One valine on a strand of the target serves the starting binder in two ways, offering its side chain for packing and its backbone for hydrogen bonds. The target is a SUKH-4 immunity protein from a Glycomyces toxin-antitoxin system, and the binder is a 65-residue minibinder.

Target: MEYPRGEWIAKGIDPAALPDDLDVPERVPGLFTTELPDGLKVFDQIRVSADGTDLDIRFIVLGAVEPRSGLLYVLDPGTGEVLQFDPSSVAVRGVNSNYRWFVEFLRRLAAAAESAGTADVRTVLNRGMRFTLRAVDDRAFEAGAWWPKVFSTLGS

Starting binder: MLTQRQQDKRLFLEFSRAFNDVKDRHPGLSIAETRARAKAQLRAEFDRLGADPATFKEGPAPPEQ

Modelled complex:
């Protein structure tokens, strides 16, 4: 599917932090989907606020962890970071330094899932994949981030 | 030099880190219990800014135009 690259650059997102190719993954079995809950569309914005404060964060929805799940991947256009957002707790977890590297992770994992013929890419993860992905985006594997949790099944 | 909005965003992000640290170490806690422990770690910041993590909420963003 195509992402709105021109619109995001106009909002101030650094072009170097975005994929060059407009066509981005729609699915990674077991990790990522654009099948969202009713009333939510890919690239919609959600707003985080709090009574009595000036808090006003607008996240761009990128997808969900599971089909129609409330556990979302989002882009913070203010920092360029990709985060995981849980609306039930109204809290975020780090995912990737930017959208370019998030898409690169998705592309590599989608290819691995297709090559293995699996409905859940987590069943075929290995240490080599972790090391090569960390070389792409080292911060994605900081303590408390999402990707270390994804790879924790390797018996670390 | 941080504006009030920037300070509120920083606090939200720091709270999120604390919340998920508690959740990862104590996954059996309710959301309310996890939030209370995370708030306690940042009590001075919440008190100084007059914020309460129980009031953090999400919703559709209205168009910016």
């Amino acid at each position: 599917m195509e992402y709105p690259r021109g619109e995001w650059i106009a909002k101030g997102i650094d072009p170097a932090a975005l994929p060059d190719d407009l066509d981005v993954p729609e699915r990674v079995p077991g990790l990522f989907t654009t099948e969202l809950p009713d009333g939510l569309k890919v690239f919609d914005q959600i707003r985080v606020s709090a009574d009595g404060t000036d808090l006003d964060i607008r996240f761009i929805v990128l997808g969900a962890v599971e089909p129609r799940s409330g556990l979302l991947y989002v882009l913070d256009p203010g920092t360029g970071e990709v985060l995981q957002f849980d609306p039930s707790s109204v809290a975020v977890r780090g995912v990737n330094s930017n959208y370019r590297w998030f898409v690169e992770f998705l592309r590599r994992l989608a290819a691995a899932a297709e090559s293995a013929g699996t409905a859940d890419v987590r069943t075929v993860l290995n240490r080599g994949m972790r090391f090569t992905l960390r070389a792409v985006d080292d911060r994605a594997f900081e303590a408390g981030a999402w990707w270390p949790k994804v790879f924790s099944t390797l018996g670390s | 030099m941080l504006t009030q909005r920037q300070q509120d965003k920083r606090l939200f992000l720091e709270f999120s880190r604390a919340f998920n640290d508690v959740k990862d170490r104590h996954p059996g806690l309710s959301i309310a219990e996890t939030r209370a422990r995370a708030k306690a770690q940042l009590r001075a910041e919440f008190d100084r800014l007059g914020a309460d993590p129980a009031t953090f909420k999400e919703g559709p963003a209205p168009p910016e135009q």

Every structure and binding verdict here comes from computation, not experiment. The binder's first helix lies across that valine, Val92, while a short binder strand pairs with the target's Arg47 and Ser49. Each round makes substitutions in the parent, the best binder so far.

## Round 1: Leu13 and Ser16

Should we expect L13A+S16V to bind worse than the parent? The binder's Leu13 grazes target Val92, while Ser16 packs on Ala91 and Val92 and hydrogen-bonds to the Val92 backbone.

Yes, it is predicted to bind far worse, with no reliable pose. Valine lacks serine's hydroxyl and may crowd the target strand, though the leucine change could also contribute.

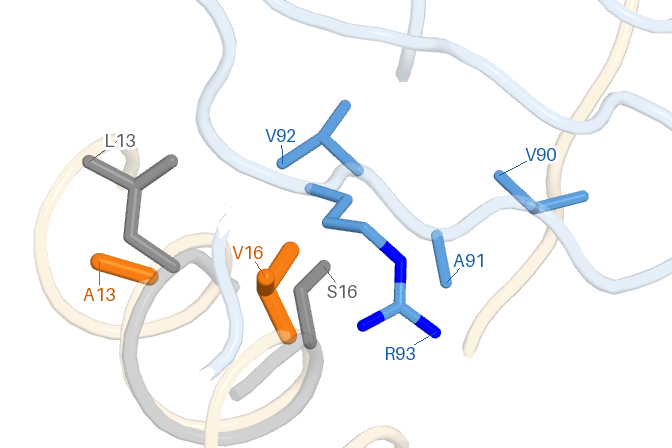
S16V and L13A overlaid on the parent's pose near target Ala91 and Val92, with old side chains gray, new ones orange and target residues blue. Throughout, dashed lines are the polar contacts of just the one model drawn; the text follows the consensus of the predictions, so the two can differ.

## Round 2: Asp8 and Arg35

Is D8F+R35I harmful or helpful? The binder's Asp8 hydrogen-bonds to the backbone of target Asp54 and Leu55 and packs on Leu55; Arg35 only brushes Ser89.

Very harmful, apparently: the model finds no convincing complex. A rigid ring may not fit beside this target loop, or losing Arg35 may unsettle the binder's second helix.

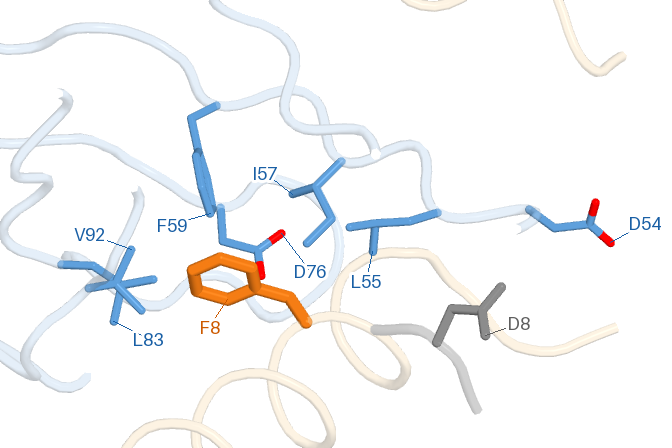
D8F overlaid on the parent's pose near target Asp54, Leu55 and Ile57.

## Round 3: Phe12 and Thr55

Does F12H+T55V hold on as well as the parent in the model? The binder's Phe12 nestles among target Val48, Leu55, Ile57, Phe59, Val90 and Val92, while Thr55 skims Ser49 through Asp51.

No, its predicted hold is far poorer, and its placement is uncertain. Histidine, smaller and more polar, probably suits this hydrophobic pocket badly, although its effect is not isolated.

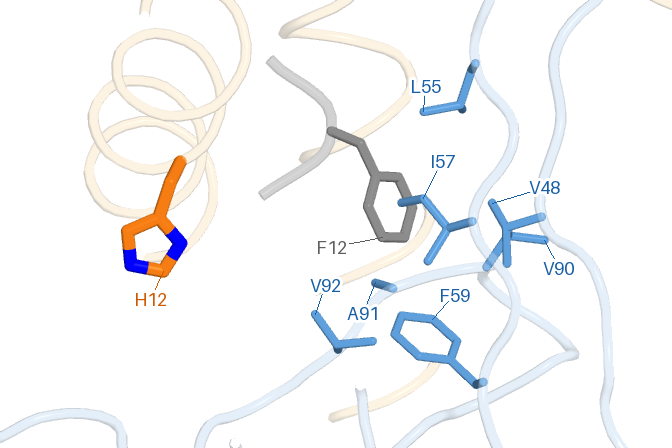
F12H overlaid on the parent's pose among target Val48, Ile57, Phe59 and Val92.

## Round 4: Lys9 and Lys57

Is K9A+K57E predicted to bind more weakly or more strongly? The binder's Lys9 packs on target Ile57 and forms a salt bridge with Asp76. Lys57 forms another with Asp51 and pairs backbones with Ser49.

Much more weakly, the prediction says. Ala9 keeps only the Ile57 contact. The pose shifts, and Glu57 takes up a salt bridge and backbone bond with target Arg47, displacing binder Gly59. Removing two positive charges from beside aspartates plausibly explains the loss.

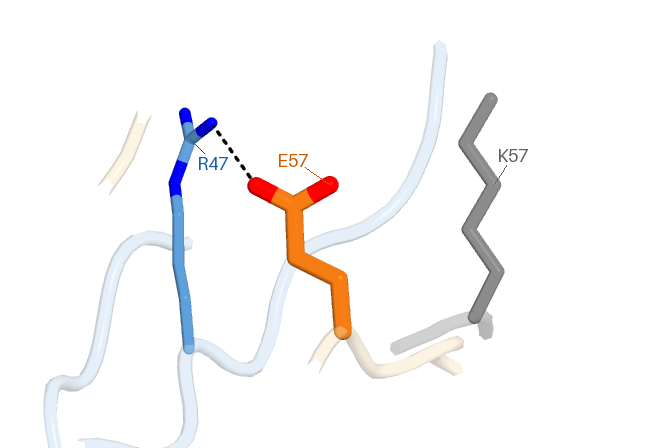
K57E beside target Arg47, with the parent laid onto the new pose.

## Round 5: Asp24 and Glu64

Should we expect D24N+E64Q to be a poorer binder than the parent? The binder's Asp24 forms salt bridges with target Arg93 and Lys149, while Glu64 lightly touches Lys11, Gln45 and Arg58.

Yes, much poorer in the model. Asn24 makes no lasting contact, Gln64 only grazes target Arg58, and binder Pro62 loses its hydrogen bond to that arginine. Asparagine keeps aspartate's shape without its charge, so the missing salt bridges are the likeliest cause.

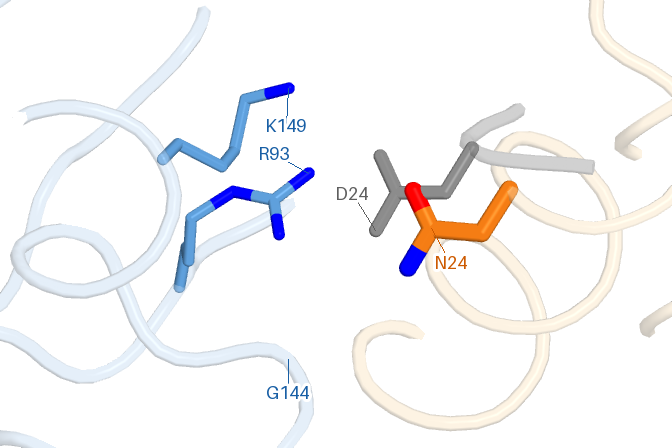
D24N near target Arg93 and Lys149.

## Round 6: Gly59 and Pro60

Does G59T+P60R harm or help? The binder's Gly59 pairs backbones with target Arg47, and Pro60 hardly touches Gln45 and Arg47.

It helps predicted binding, and this variant becomes the parent. Thr59 keeps the backbone bond, Arg60 packs on target Leu40, and binder Glu58 trades Pro87 for Ile46. Threonine favors strands more than glycine or proline does, so the pair may steady this segment.

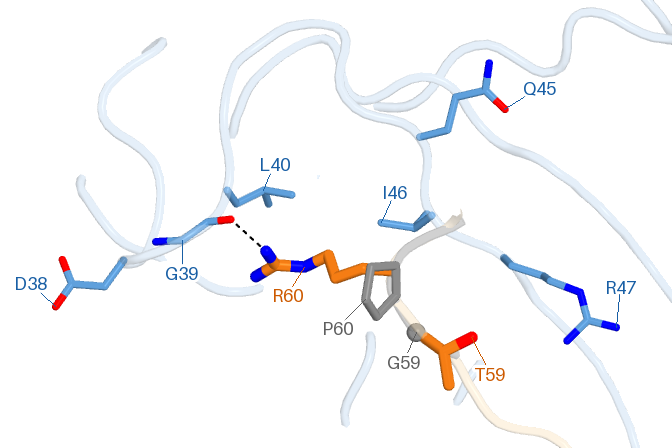
P60R and G59T near target Leu40, Gln45 and Arg47.

## Round 7: Asp8 and Arg60

Is D8I+R60W predicted to grip as well as the new parent? The binder's Asp8 bonds to the target loop's backbone but sits near the like-charged Asp54; Arg60 rests on Leu40.

No, it is expected to grip less well. Ile8 packs on target Thr53 and Leu55, and Trp60 on Ile46, Phe85, Pro87 and Val90. The pose shifts, binder Thr59 now pairs with Ser49, and Phe12 loses target Phe59. Tryptophan may gain its contacts by pulling the strand out of register.

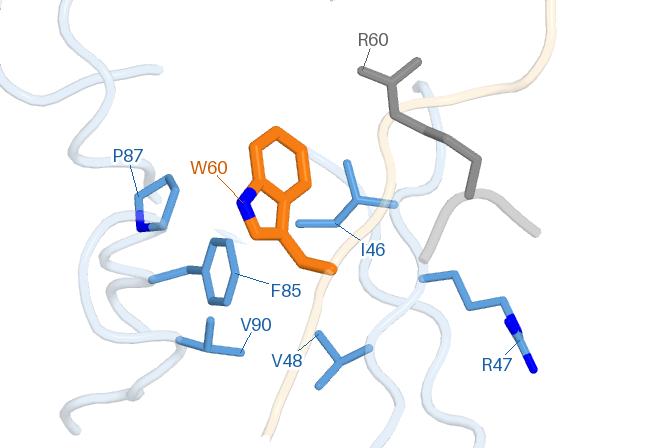
R60W near target Ile46, Phe85, Pro87 and Val90, with the parent laid onto the new pose.

## Round 8: Asp8 and Phe12

Would D8L+F12Y weaken or strengthen the computed binding? The binder's Asp8 still lies against target Asp54 and Leu55, and Phe12 fills the hydrophobic pocket.

Strengthen it, by prediction, so both substitutions are carried forward. Leu8 packs on target Thr53 and Leu55. Tyr12 keeps the pocket contacts except Leu55 and adds a hydrogen bond to the Val90 backbone. That bond and relief of charge repulsion may both help. Leucine also suits a helix better than the isoleucine tried earlier, and is more pliable than phenylalanine.

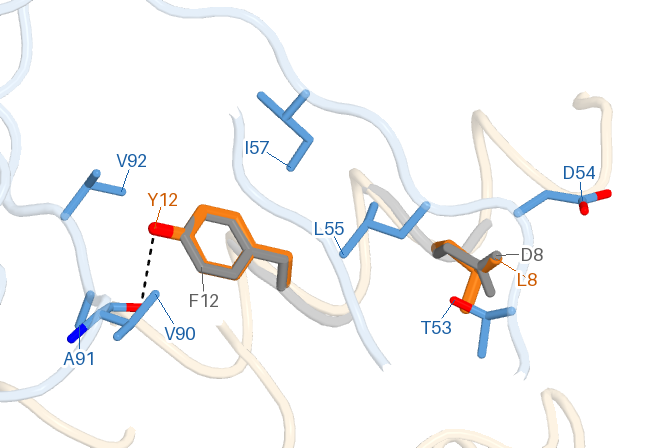
F12Y and D8L near target Thr53, Leu55, Val90 and Val92.

## Round 9: Leu49 and Glu58

Should L49F+E58R fall behind this parent? The binder's Leu49 just reaches target Thr53, and Glu58 packs on Ile46 and Phe85.

Yes, far behind in predicted binding. Neither new residue keeps a stable contact, the pose moves, and binder Thr55 loses a hydrogen bond to the backbone of target Asp51. Reversing the charge may dislodge the strand, or phenylalanine may disturb the binder's fold.

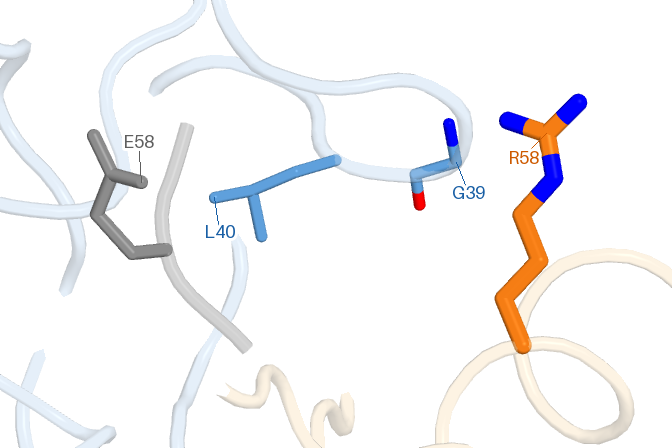
E58R with target Gly39 and Leu40, the parent laid onto the new pose.

## Round 10: Arg5 and Ser16

Is R5H+S16I a help or a hindrance? The binder's Arg5 hydrogen-bonds to the backbone of target Asp54 and packs on Asp56; Ser16 sits against Ala91 and Val92.

A severe hindrance, the model suggests, leaving no trustworthy pose. As with valine, a branched side chain at 16 may not fit. Histidine also lacks arginine's reach and dependable charge beside the acidic loop.

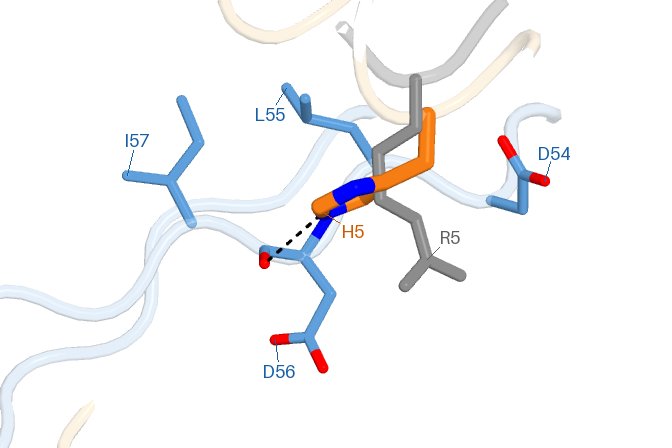
R5H near target Asp54 and Asp56.

## Round 11: Pro62 and Glu64

Is P62I+E64D expected to hold on as well as before? The binder's Pro62 and Glu64 both graze target Arg58, and Glu64 also brushes Gln45.

Yes, about as well in the prediction, and the parent stays. Ile62 still grazes Arg58, Asp64 has no persistent partner, and binder Arg60 slips off Leu40. These tail positions seem to contribute little.

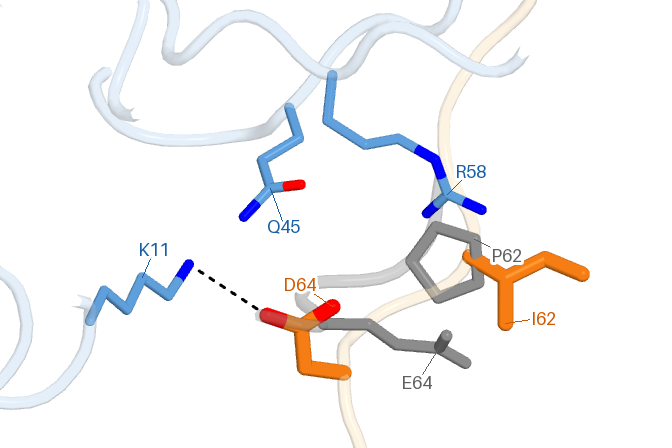
P62I and E64D near target Lys11, Gln45 and Arg58.

## Round 12: Thr55 and Ala61

Is T55W+A61T predicted to bind more loosely or more tightly? The binder's Thr55 packs on target Asp51 and bonds to its backbone. Ala61 pairs backbones with Gln45 and packs on Gln45, Arg47 and Arg58.

More loosely, as modelled. Trp55 packs on target Ala50 and Thr53 and pairs backbones with Asp51, but Thr61 only skims Gln45. The larger threonine may lift the end of the strand away.

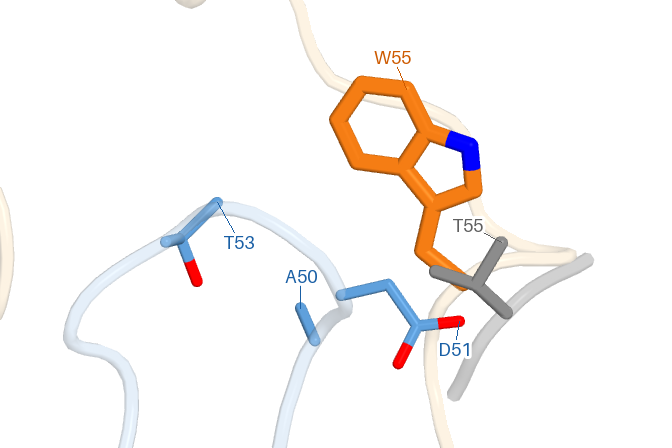
T55W near target Ala50, Asp51 and Thr53.

## Round 13: Lys9 and Thr55

Should we expect K9Y+T55A to bind less well than the parent? The binder's Lys9 contacts target Ile57 and Asp76, and Thr55 bonds to the Asp51 backbone.

Yes, far less well by prediction, with no dependable pose. Tyrosine, like alanine earlier, cannot supply the Asp76 salt bridge, though losing threonine's hydroxyl may matter too.

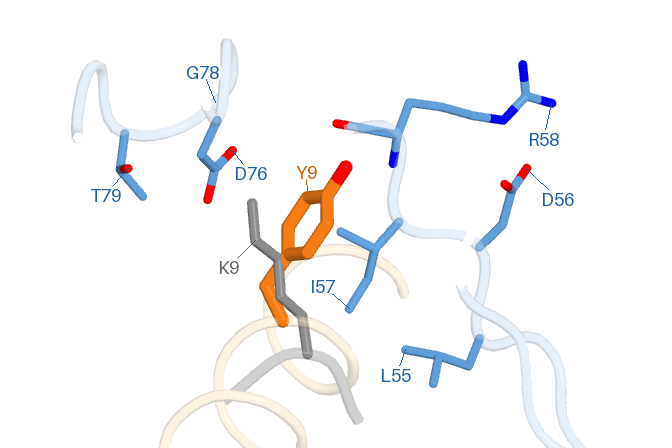
K9Y overlaid on the parent's pose near target Ile57 and Asp76.

## Round 14: Phe19 and Ala51

Does F19Q+A51P hurt or help? The binder's Phe19 packs on target Ser89, and Ala51 lightly touches Thr53.

It hurts predicted binding badly. Gln19 and binder Lys23 gain hydrogen bonds to Ser89, and Pro51 grazes target Ala50 and Thr53. However, binder Asn20 loses its bond to Arg93, Thr55 its bond to Asp51, and Phe56 its packing on Val90. The ring may have braced the helix, while proline may distort the loop.

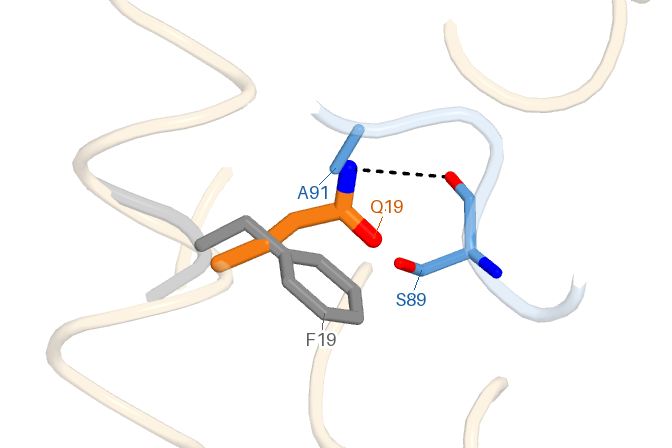
F19Q near target Ser89 and Ala91.

## Round 15: Ser16 and Glu58

Does S16D+E58A keep the parent's predicted hold? The binder's Ser16 bonds to the backbone of target Val92, and Glu58 lies on Ile46 and Phe85.

No, the computed hold is much weaker, and no clear pose emerges. Aspartate, like valine and isoleucine, is larger than serine and cannot donate its hydrogen bond. Alanine probably also forfeits the packing at 58.

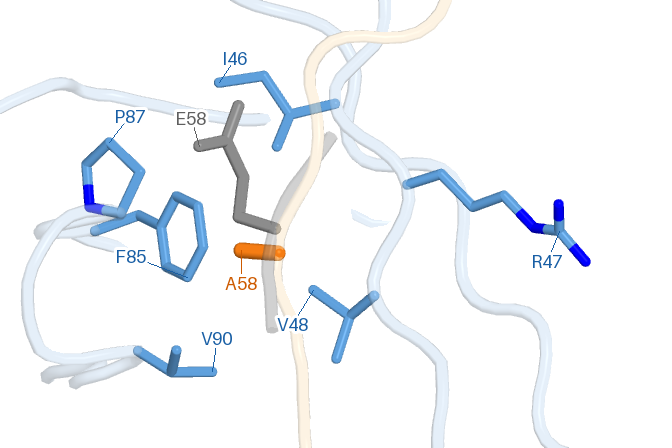
E58A near target Ile46 and Phe85.

## Round 16: Phe19 and Pro63

Would the predicted binding of F19M+P63L be weaker or stronger? The binder's Phe19 rests on target Ser89, while Pro63 has no regular partner.

Far weaker, the model expects. Leu63 packs on target Trp8, Lys11, Gln45 and Ile60, but Met19 makes no stable contact. Binder Asn20 again loses its bond to Arg93, hinting that the ring at 19 helps position the helix.

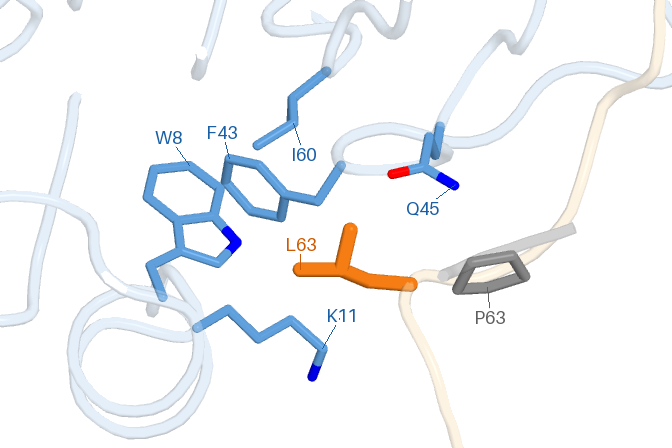
P63L near target Trp8, Lys11, Gln45 and Ile60.

## What this target wants

The best design comes from round 8 and carries D8L+F12Y+G59T+P60R. It is predicted to bind far better than the start, with a confidently modelled interface.

Final binder: MLTQRQQLKRLYLEFSRAFNDVKDRHPGLSIAETRARAKAQLRAEFDRLGADPATFKETRAPPEQ

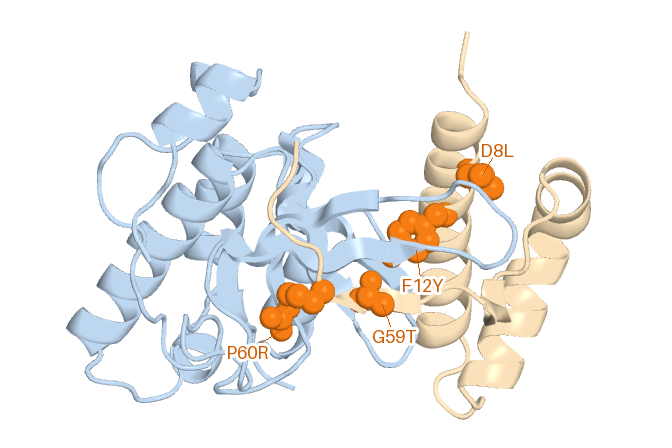
The final complex, with the target pale blue, the binder pale orange and side chains that differ from the start as orange spheres.

Because substitutions came in pairs, each position's role is an inference. On the binder's first helix, the predictions favor tyrosine at 12 in the hydrophobic pocket, leucine at 8 against target Leu55, a small serine at 16 beside Val92, and an aromatic ring at 19 over Ser89. They also favor complementary charges: binder Arg5, Lys9 and Lys57 near target Asp56, Asp76 and Asp51, and binder Asp24 near Arg93 and Lys149.

Along the binder's strand, they favor keeping the backbone paired with target Ser49, Arg47 and Gln45, with glutamate at 58, threonine at 59, arginine at 60 and a small alanine at 61. They disfavor histidine in the pocket, larger side chains at 16, broken salt bridges, and new packing that shifts the strand out of register.